# Recognizing a polar helical surface on an ESX-1 secretion-associated protein

This site offers a binder little that is purely hydrophobic. Its helices display a tryptophan, a proline and a patch of small nonpolar side chains, scattered among glutamines, threonines and charged residues. A partner must cover the nonpolar islands while giving the polar groups between them either a hydrogen bond or continued access to water.

The target, an actinomycete protein, has this sequence: MTSDDERPPAVQHADDAAESIRALVDVTHAANLPAPLVYDVLGNLKWVGHRLPEALQHLASGLGRSLDQYDVKEDDGRDPVQSIATATDHLTRAAQLADQLADELDKAQGAIRGQGYRPAPTE

The starting design is a minibinder of 76 residues: GPSPSLRRSLERLLGIHEELYPFFQARLAKAEARLARVAGVDGEEEEFVKELIQETKDLLEELAEVIASLRRRLAA

Structure prediction before any mutation:
């Protein structure tokens, strides 16, 4: 069991995001999903994609700042600057993919925008 | 000064951040254009976009500071 008072807020938020996506998978499984509902879901999911690049970059920047704490040591058998550079490279790639994800969700949402308001008998 | 191996790692890290700066600049420009489209039309989206704009501006300042710090380490 985790305590949100004793864990860093960043870890708690990441756990909650993972749980929310898991819950989304569960509630959409085998469901008939009308366009207005999918439209609203995509509206929220696209903002996840729009905000991910910044969160990922904050993680990379935080790793970079931790180098002040370690004072680079050439002989320890590990090179923390190289490890951080590798992590930062992957976080950068992930940020670019998240930006593309947000764009595709925007397009998907746009494609069904008018559909839910027309097929109903009135409204 | 930094060893050849450390210098190479710092140069790699600097290059990554120098590539990221224009990526977030482009994101800021896209967010500003989006704000112009939604302002006064969609209040909820307008708030999200304003927040994104400010957060991206803050991030660009942070990236500039990281880049400057890495350049100083490489110049030592």
């Amino acid at each position: 069991m985790t305590s949100d008072d004793e864990r860093p807020p960043a870890v708690q938020h990441a756990d909650d995001a993972a749980e929310s996506i898991r819950a989304l998978v569960d509630v959409t499984h085998a469901a008939n999903l009308p366009a207005p509902l999918v439209y609203d879901v995509l509206g929220n999911l696209k903002w996840v994609g729009h905000r991910l690049p910044e969160a990922l970059q904050h993680l990379a920047s935080g790793l970079g700042r931790s180098l002040d704490q370690y004072d680079v040591k050439e002989d320890d058998g590990r090179d923390p600057v190289q490890s951080i550079a590798t992590a930062t490279d992957h976080l950068t790639r992930a940020a670019q993919l998240a930006d593309q994800l947000a764009d595709e969700l925007d397009k998907a949402q746009g494609a069904i925008r008018g559909q839910g308001y027309r097929p109903a008998p009135t409204e | 000064g930094p060893s050849p191996s450390l210098r190479r790692s710092l140069e790699r890290l600097l290059g990554i951040h120098e590539e990221l700066y224009p990526f977030f600049q482009a994101r800021l420009a896209k967010a500003e254009a989006r704000l112009a489209r939604v302002a006064g039309v969609d209040g909820e989206e307008e708030e999200f976009v304003k927040e994104l704009i400010q957060e991206t501006k803050d991030l660009l300042e942070e990236l500039a500071e990281v880049i400057a710090s890495l350049r100083r380490r490489l110049a030592a």

The binder lays two helices against the target. The first runs from the small nonpolar patch around the target's Val81 to an acidic strip formed by its Asp99, Asp103 and Asp106. The second returns from the target's Trp47 toward its Asp68.

All structures here are predicted, and designs are ranked by a computational score, not by experiment. Each variant is made from the best design so far and compared with it. In the close-ups, old side chains are gray, new ones orange and target residues blue.

## The ends of the first helix

The first trial changed the binder's Leu6 to lysine and Arg34 to aspartate. The leucine had packed on the target's Val72 and Val81. The arginine had rested on the target's Trp47, close to Lys46, with a hydrogen bond to His50 and a salt bridge to Asp106. The variant had no confident pose and ranked worse. Either edit could be responsible, since one brings charge to a nonpolar patch and the other sets an acid near another acid.

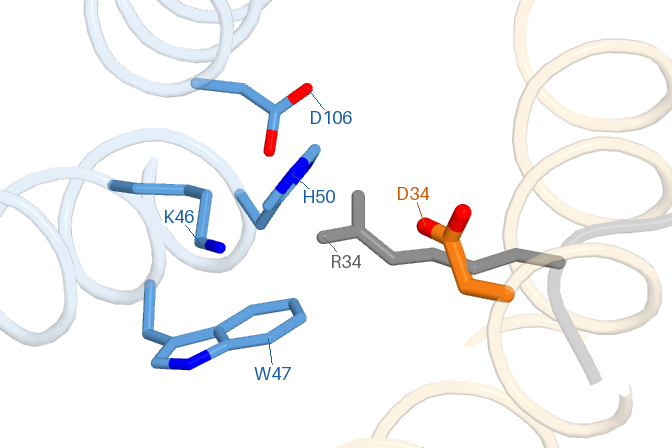
Binder Arg34 to aspartate, with target Lys46, Trp47, His50 and Asp106. Each close-up shows one of several predicted models, with close polar atoms joined by dashes; only those that persist from model to model count as bonds in the text.

Next, tyrosine replaced the binder's Lys30, which had formed salt bridges with the target's Asp99 and Asp103. No confident pose emerged, and the design ranked worse. A neutral phenol cannot offset neighboring carboxylates as an ammonium group can, so positive charge probably matters here.

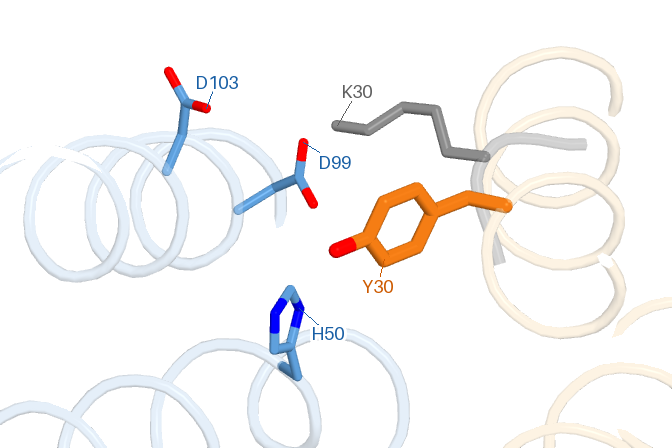
Binder Lys30 to tyrosine, with target His50, Asp99 and Asp103.

In the loop before the helix, the binder's Ser3, hydrogen-bonded to the target's Glu74, became glycine. The glycine made no steady contact, and the design ranked about the same, leaving the start in place. A hydrogen bond at the rim may be worth little because water readily substitutes for it.

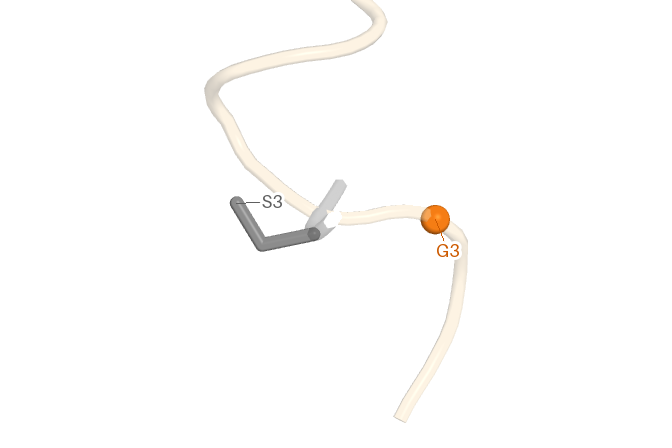
Binder Ser3 to glycine, with the old binder laid onto the new pose and no target residue near enough to draw.

## The packing face of the second helix

The binder's Phe48, which lay against the target's Trp47, became isoleucine, while Leu59, against the target's Glu54 and Gln57, became valine. Both smaller residues kept those partners, and the binder's Glu62 gained a hydrogen bond to the target's His58. The design ranked better and became the running best. Less bulk may let the helix settle more comfortably on the target, although neither edit was tested alone.

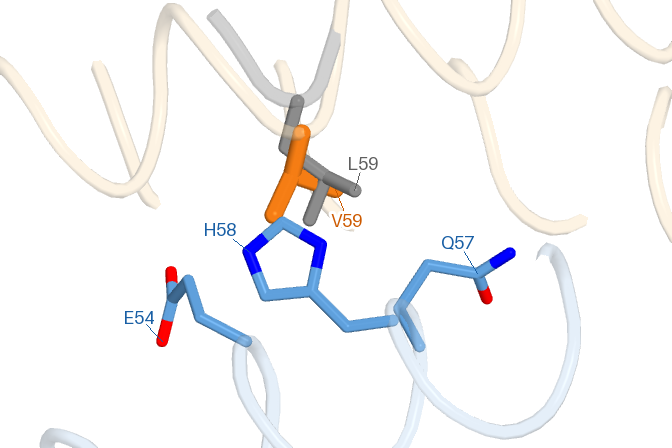
Binder Leu59 to valine, with target Glu54, Gln57 and His58.

## Along the face of the first helix

The binder's Phe23 was changed to aspartate and Arg27 to alanine. The ring had covered the target's Ala95, Gln96 and Asp99. The arginine had packed on the target's Pro53, hydrogen-bonded to the backbone of His50 and paired with Glu54 and Asp99. The variant gave no confident pose and ranked far worse. Both edits are plausible causes: together they strip away packing, add an acid near the target's Asp99 and remove a charge that balanced it.

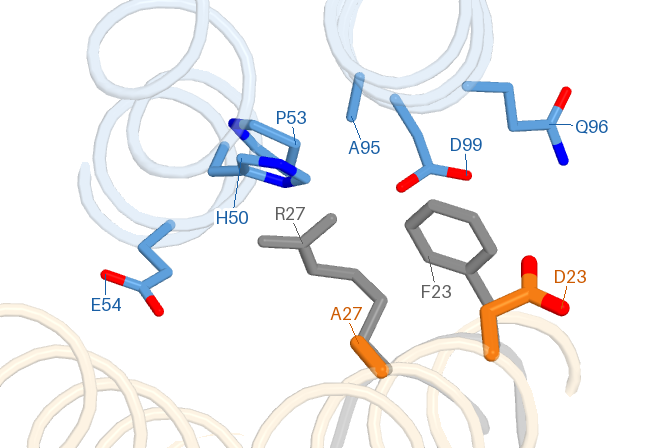
Binder Arg27 to alanine and Phe23 to aspartate, with target His50, Pro53, Glu54, Ala95, Gln96 and Asp99.

Arginine then took the place of the binder's Leu13, which had nestled against the target's Ile84, Ala85 and Thr88. The new side chain instead formed a salt bridge with the target's Asp68. Meanwhile, the binder's Leu6 and Leu10 came off the target's Val81, and binder Ser9 lost its hydrogen bond to target Asp79. The design ranked far worse. Reaching a charged partner apparently did not compensate for vacating the nonpolar patch and unsettling the neighboring residues.

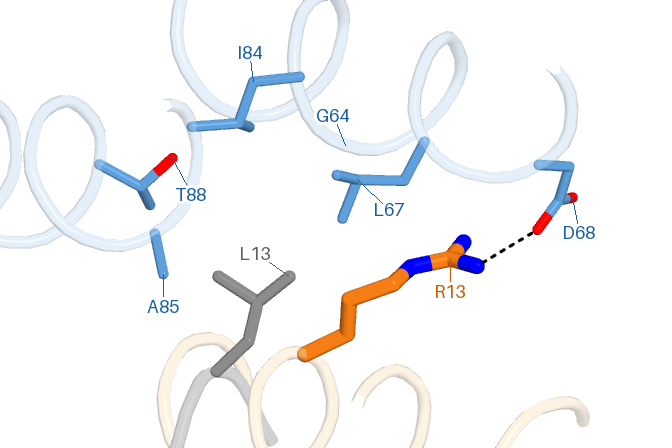
Binder Leu13 to arginine, with target Gly64, Leu67, Asp68, Ile84, Ala85 and Thr88.

The binder's Arg27, with its links to the target's His50, Pro53, Glu54 and Asp99, was next changed on its own to histidine. There was no confident pose, and the design ranked far worse. Histidine is shorter and mostly uncharged at neutral pH, so it probably cannot join acids on separate target helices while also reaching the backbone.

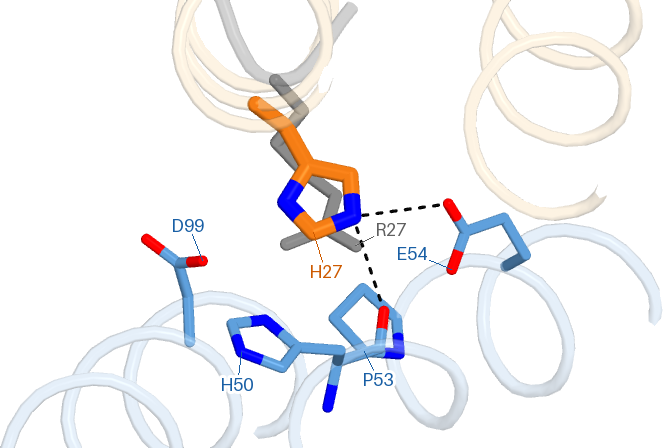
Binder Arg27 to histidine, with target His50, Pro53, Glu54 and Asp99.

Another variant turned the binder's Phe24 into arginine and, on the second helix, Glu45 into glutamine. The phenylalanine had packed across the target's Pro53, Glu54 and Gln57, and the glutamate against its Trp47. Neither replacement could be placed in a confident pose, and the design ranked far worse. Trading a ring that suits proline for a charge beside the binder's own Arg27 seems the larger disturbance, but the two effects cannot be separated.

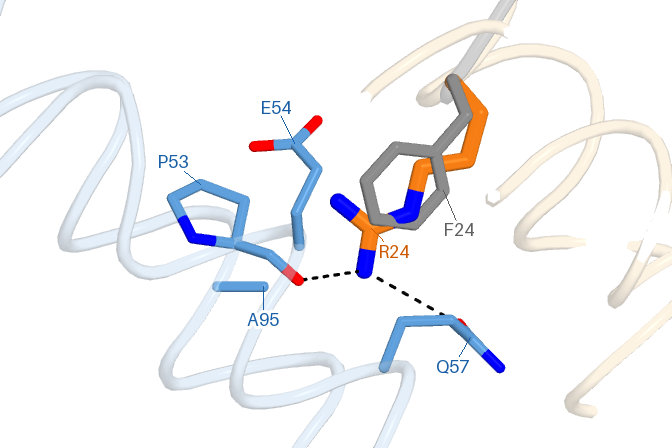
Binder Phe24 to arginine, with target Pro53, Glu54, Gln57 and Ala95.

## The tryptophan and valine patches

The binder's Glu51, salt-bridged to the target's Arg51, became tryptophan, and Leu52, packed on the target's His50, became tyrosine. The new tryptophan lay on that same arginine, while the tyrosine touched the target's Trp47, His50 and Glu54. Binder Glu19 gained a hydrogen bond to target Gln96. However, the salt bridges from binder Arg27 to target Glu54 and from binder Glu55 to target Arg51 disappeared, and binder Glu45 left target Trp47. The design ranked far worse. The added aromatic surface seems to have been a poor exchange for the charge pairing it displaced.

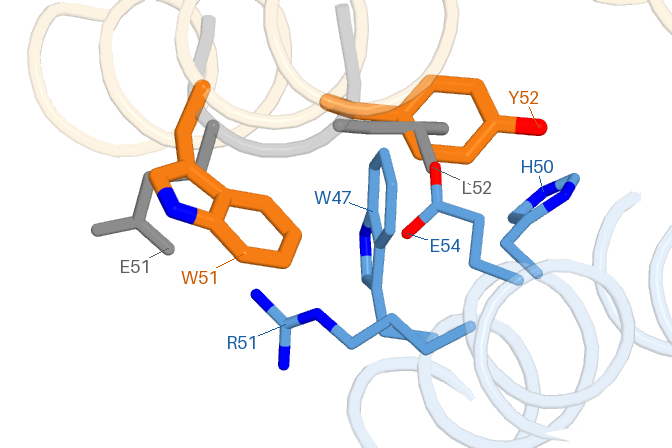
Binder Leu52 to tyrosine and Glu51 to tryptophan, with target Trp47, His50, Arg51 and Glu54.

The binder's Ser9 was changed to phenylalanine and Arg34 to lysine. The serine had touched the target's Val81 and hydrogen-bonded to its Asp79 and Gln82, while the arginine had engaged its Trp47, His50 and Asp106. No confident pose was found, and the design ranked far worse. A large ring may not fit where a small hydroxyl did. Lysine keeps arginine's charge but lacks its flat, hydrogen-bonding head, so it could also have contributed.

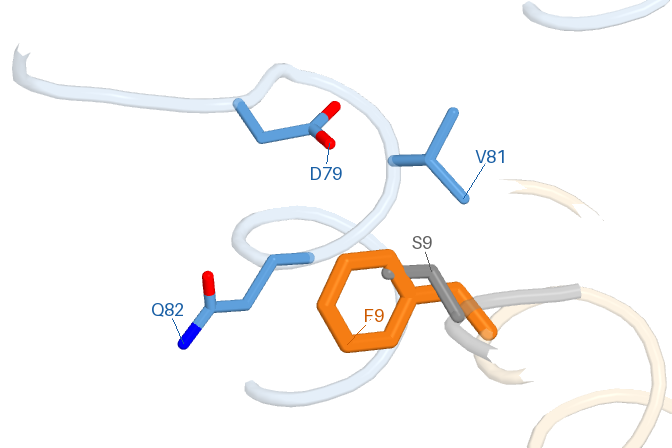
Binder Ser9 to phenylalanine, with target Asp79, Val81 and Gln82.

## The far end of the second helix

The binder's Leu63, packed on the target's Gln57, became isoleucine, and Arg73, paired with the target's Asp68, became lysine. Both contacts persisted, and the lysine also lay against the target's Leu67. The design ranked better and became the running best. These edits preserve chemical character, so a small adjustment of shape at either position is the likely explanation.

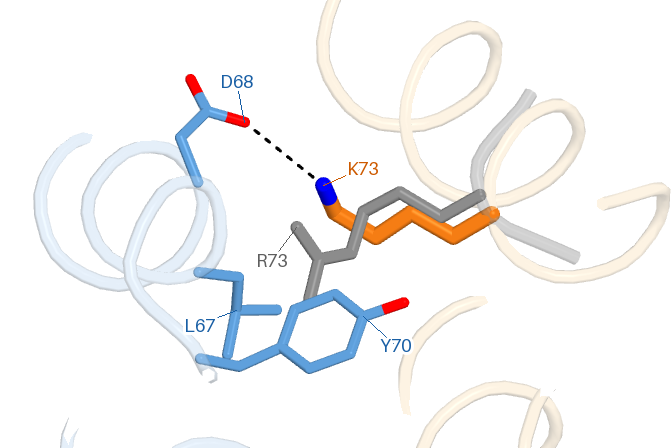
Binder Arg73 to lysine, with target Leu67, Asp68 and Tyr70.

## The center of the interface

Leucine was substituted for the binder's Phe24, whose ring spanned the target's Pro53, Glu54 and Gln57. The leucine reached only Gln57. The binder's Ile63 also lost contact with that glutamine, and binder Glu55 came close to the like charge of target Glu54. The design ranked far worse. This single edit suggests that being nonpolar is not enough here, and that the breadth of the ring helps seat both binder helices.

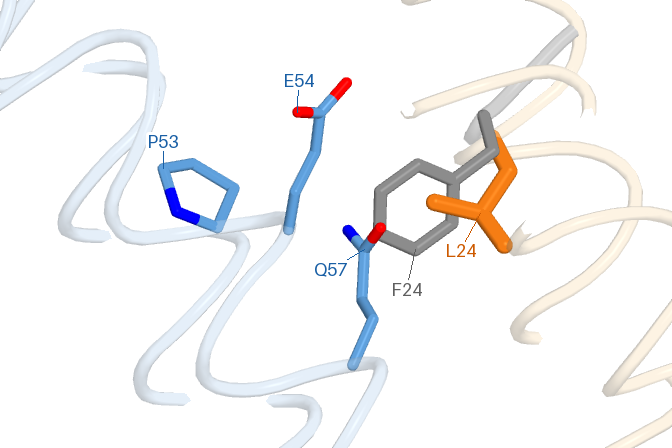
Binder Phe24 to leucine, with target Pro53, Glu54 and Gln57.

One turn away, the binder's Leu20, which packed on the target's Gln57 and Thr92, became glutamine. It retained that packing and added hydrogen bonds to the target's Gln57 and Gln96. The binder's His17 also joined the interface, hydrogen-bonding to the target's Gln57 and packing on its Ala60 and Thr88. The design ranked far better and became the running best. Leucine may have been an awkward occupant of this polar spot, crowding the target's side chains or shielding them from water without offering a partner.

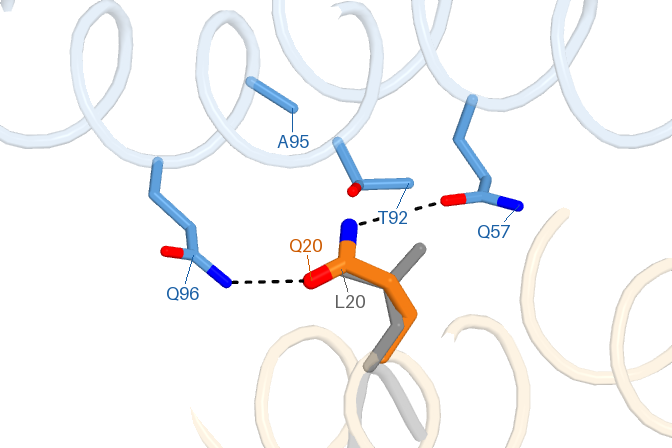
Binder Leu20 to glutamine, with target Gln57, Thr92, Ala95 and Gln96.

The binder's Phe23, lying over the target's Ala95, Gln96 and Asp99, was then changed to glutamate, and Glu45, on the target's Trp47, to isoleucine. The isoleucine stayed on the tryptophan, but the new glutamate barely grazed the target's Gln96. The design ranked far worse. The contacts point toward loss of the ring, perhaps compounded by repulsion from the acidic strip, although the second edit cannot be excluded.

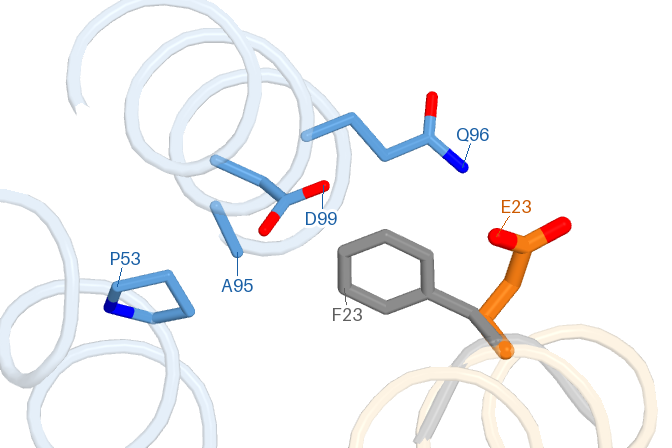
Binder Phe23 to glutamate, with target Pro53, Ala95, Gln96 and Asp99.

Alanine next replaced the binder's Gln20, which had linked the target's Gln57 and Gln96, and glutamate replaced binder Ala26, which had no steady target contact. The glutamate found no partner either. The alanine scarcely touched the target's Gln57 and Thr92, and the binder's His17 lost its contacts. The design ranked about the same, so the glutamine version was kept. The lost contacts do not explain this tie. Unless the glutamate compensates indirectly, it suggests that removing leucine from position 20 mattered more than adding hydrogen bonds.

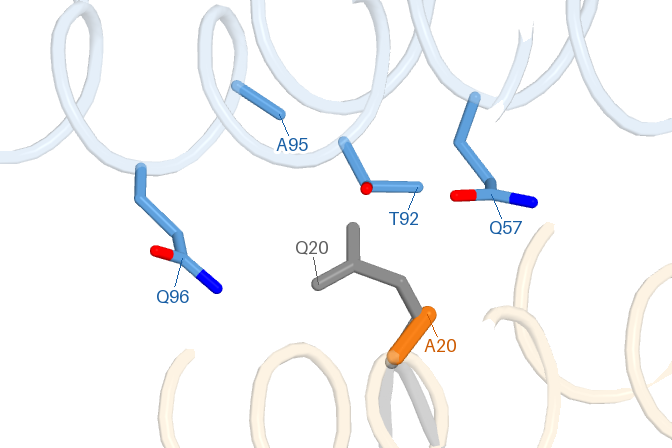
Binder Gln20 to alanine, with target Gln57, Thr92, Ala95 and Gln96.

## The charged edges

The binder's Arg34, which met the target's Trp47, His50 and Asp106 but sat near its positive Lys46, became tyrosine. Binder Lys73, which paired with the target's Asp68 and both packed on Leu67 and hydrogen-bonded to its backbone, returned to arginine. That arginine kept all the lysine's contacts. The tyrosine packed on the target's Trp47 and hydrogen-bonded to its Lys46, which also gained a salt bridge from binder Glu45, and binder Arg27 added packing on target Asp99. The design ranked about the same and did not displace the running best. Relief of repulsion may have balanced the lost links to the target's His50 and Asp106.

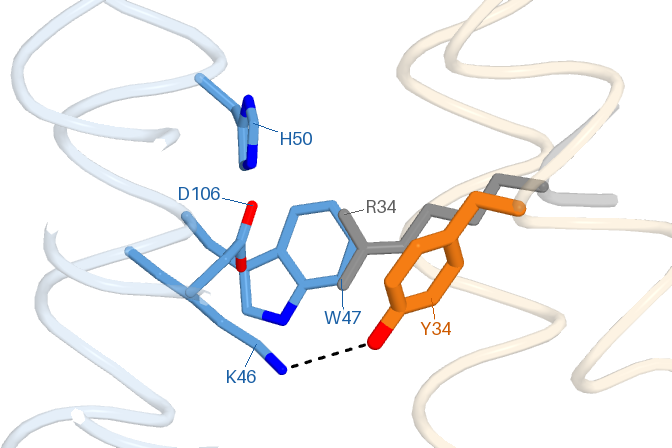
Binder Arg34 to tyrosine, with target Lys46, Trp47, His50 and Asp106.

## The interface as a whole

The best design overall carries Gln20, Ile48, Val59, Ile63 and Lys73 in place of the starting residues. It ranked far better than the start, and its interface is predicted with confidence.

Its sequence is: GPSPSLRRSLERLLGIHEEQYPFFQARLAKAEARLARVAGVDGEEEEIVKELIQETKDVLEEIAEVIASLRRKLAA

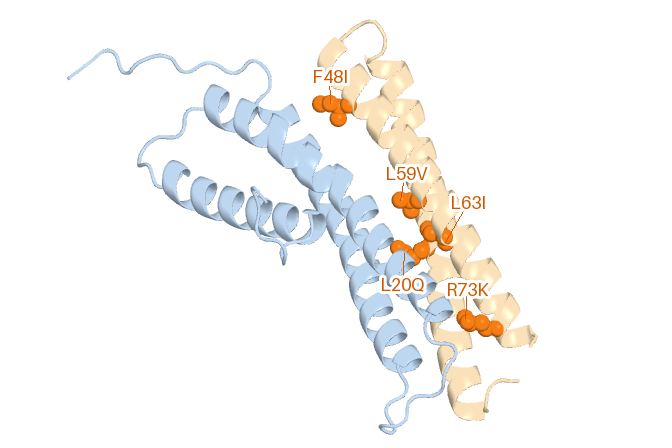
The final complex, with the target pale blue, the binder pale orange and side chains that differ from the start as orange spheres.

The predictions favor a first binder helix whose chemistry changes in step with the surface beneath it. Leu13, supported by Leu6, Leu10 and Ile16, covers the target from Val81 to Thr88, with the small, polar Ser9 alongside. The binder's Phe23 and Phe24 spread broad rings over the center, and its Arg27 and Lys30 extend long, positive side chains to the target's acids. Single edits give the clearest support for Leu13, Phe24, Arg27 and Lys30, whereas the case for Leu6, Ser9 and Phe23 rests on paired changes. Binder position 20 appears to suit a polar or small residue better than leucine.

On the second binder helix, the favored combination has compact branched side chains at 48, 59 and 63, glutamates facing the target's Arg51 and Arg65, and a positive residue facing its Asp68. There appears to be latitude at the edges, where binder position 3 tolerated glycine, and tyrosine at 34 was tolerated together with arginine at 73. The changes to avoid are charges in place of the first helix's nonpolar anchors, a smaller side chain at 24, neutral residues at 27 or 30, and aromatic bulk that displaces salt bridges.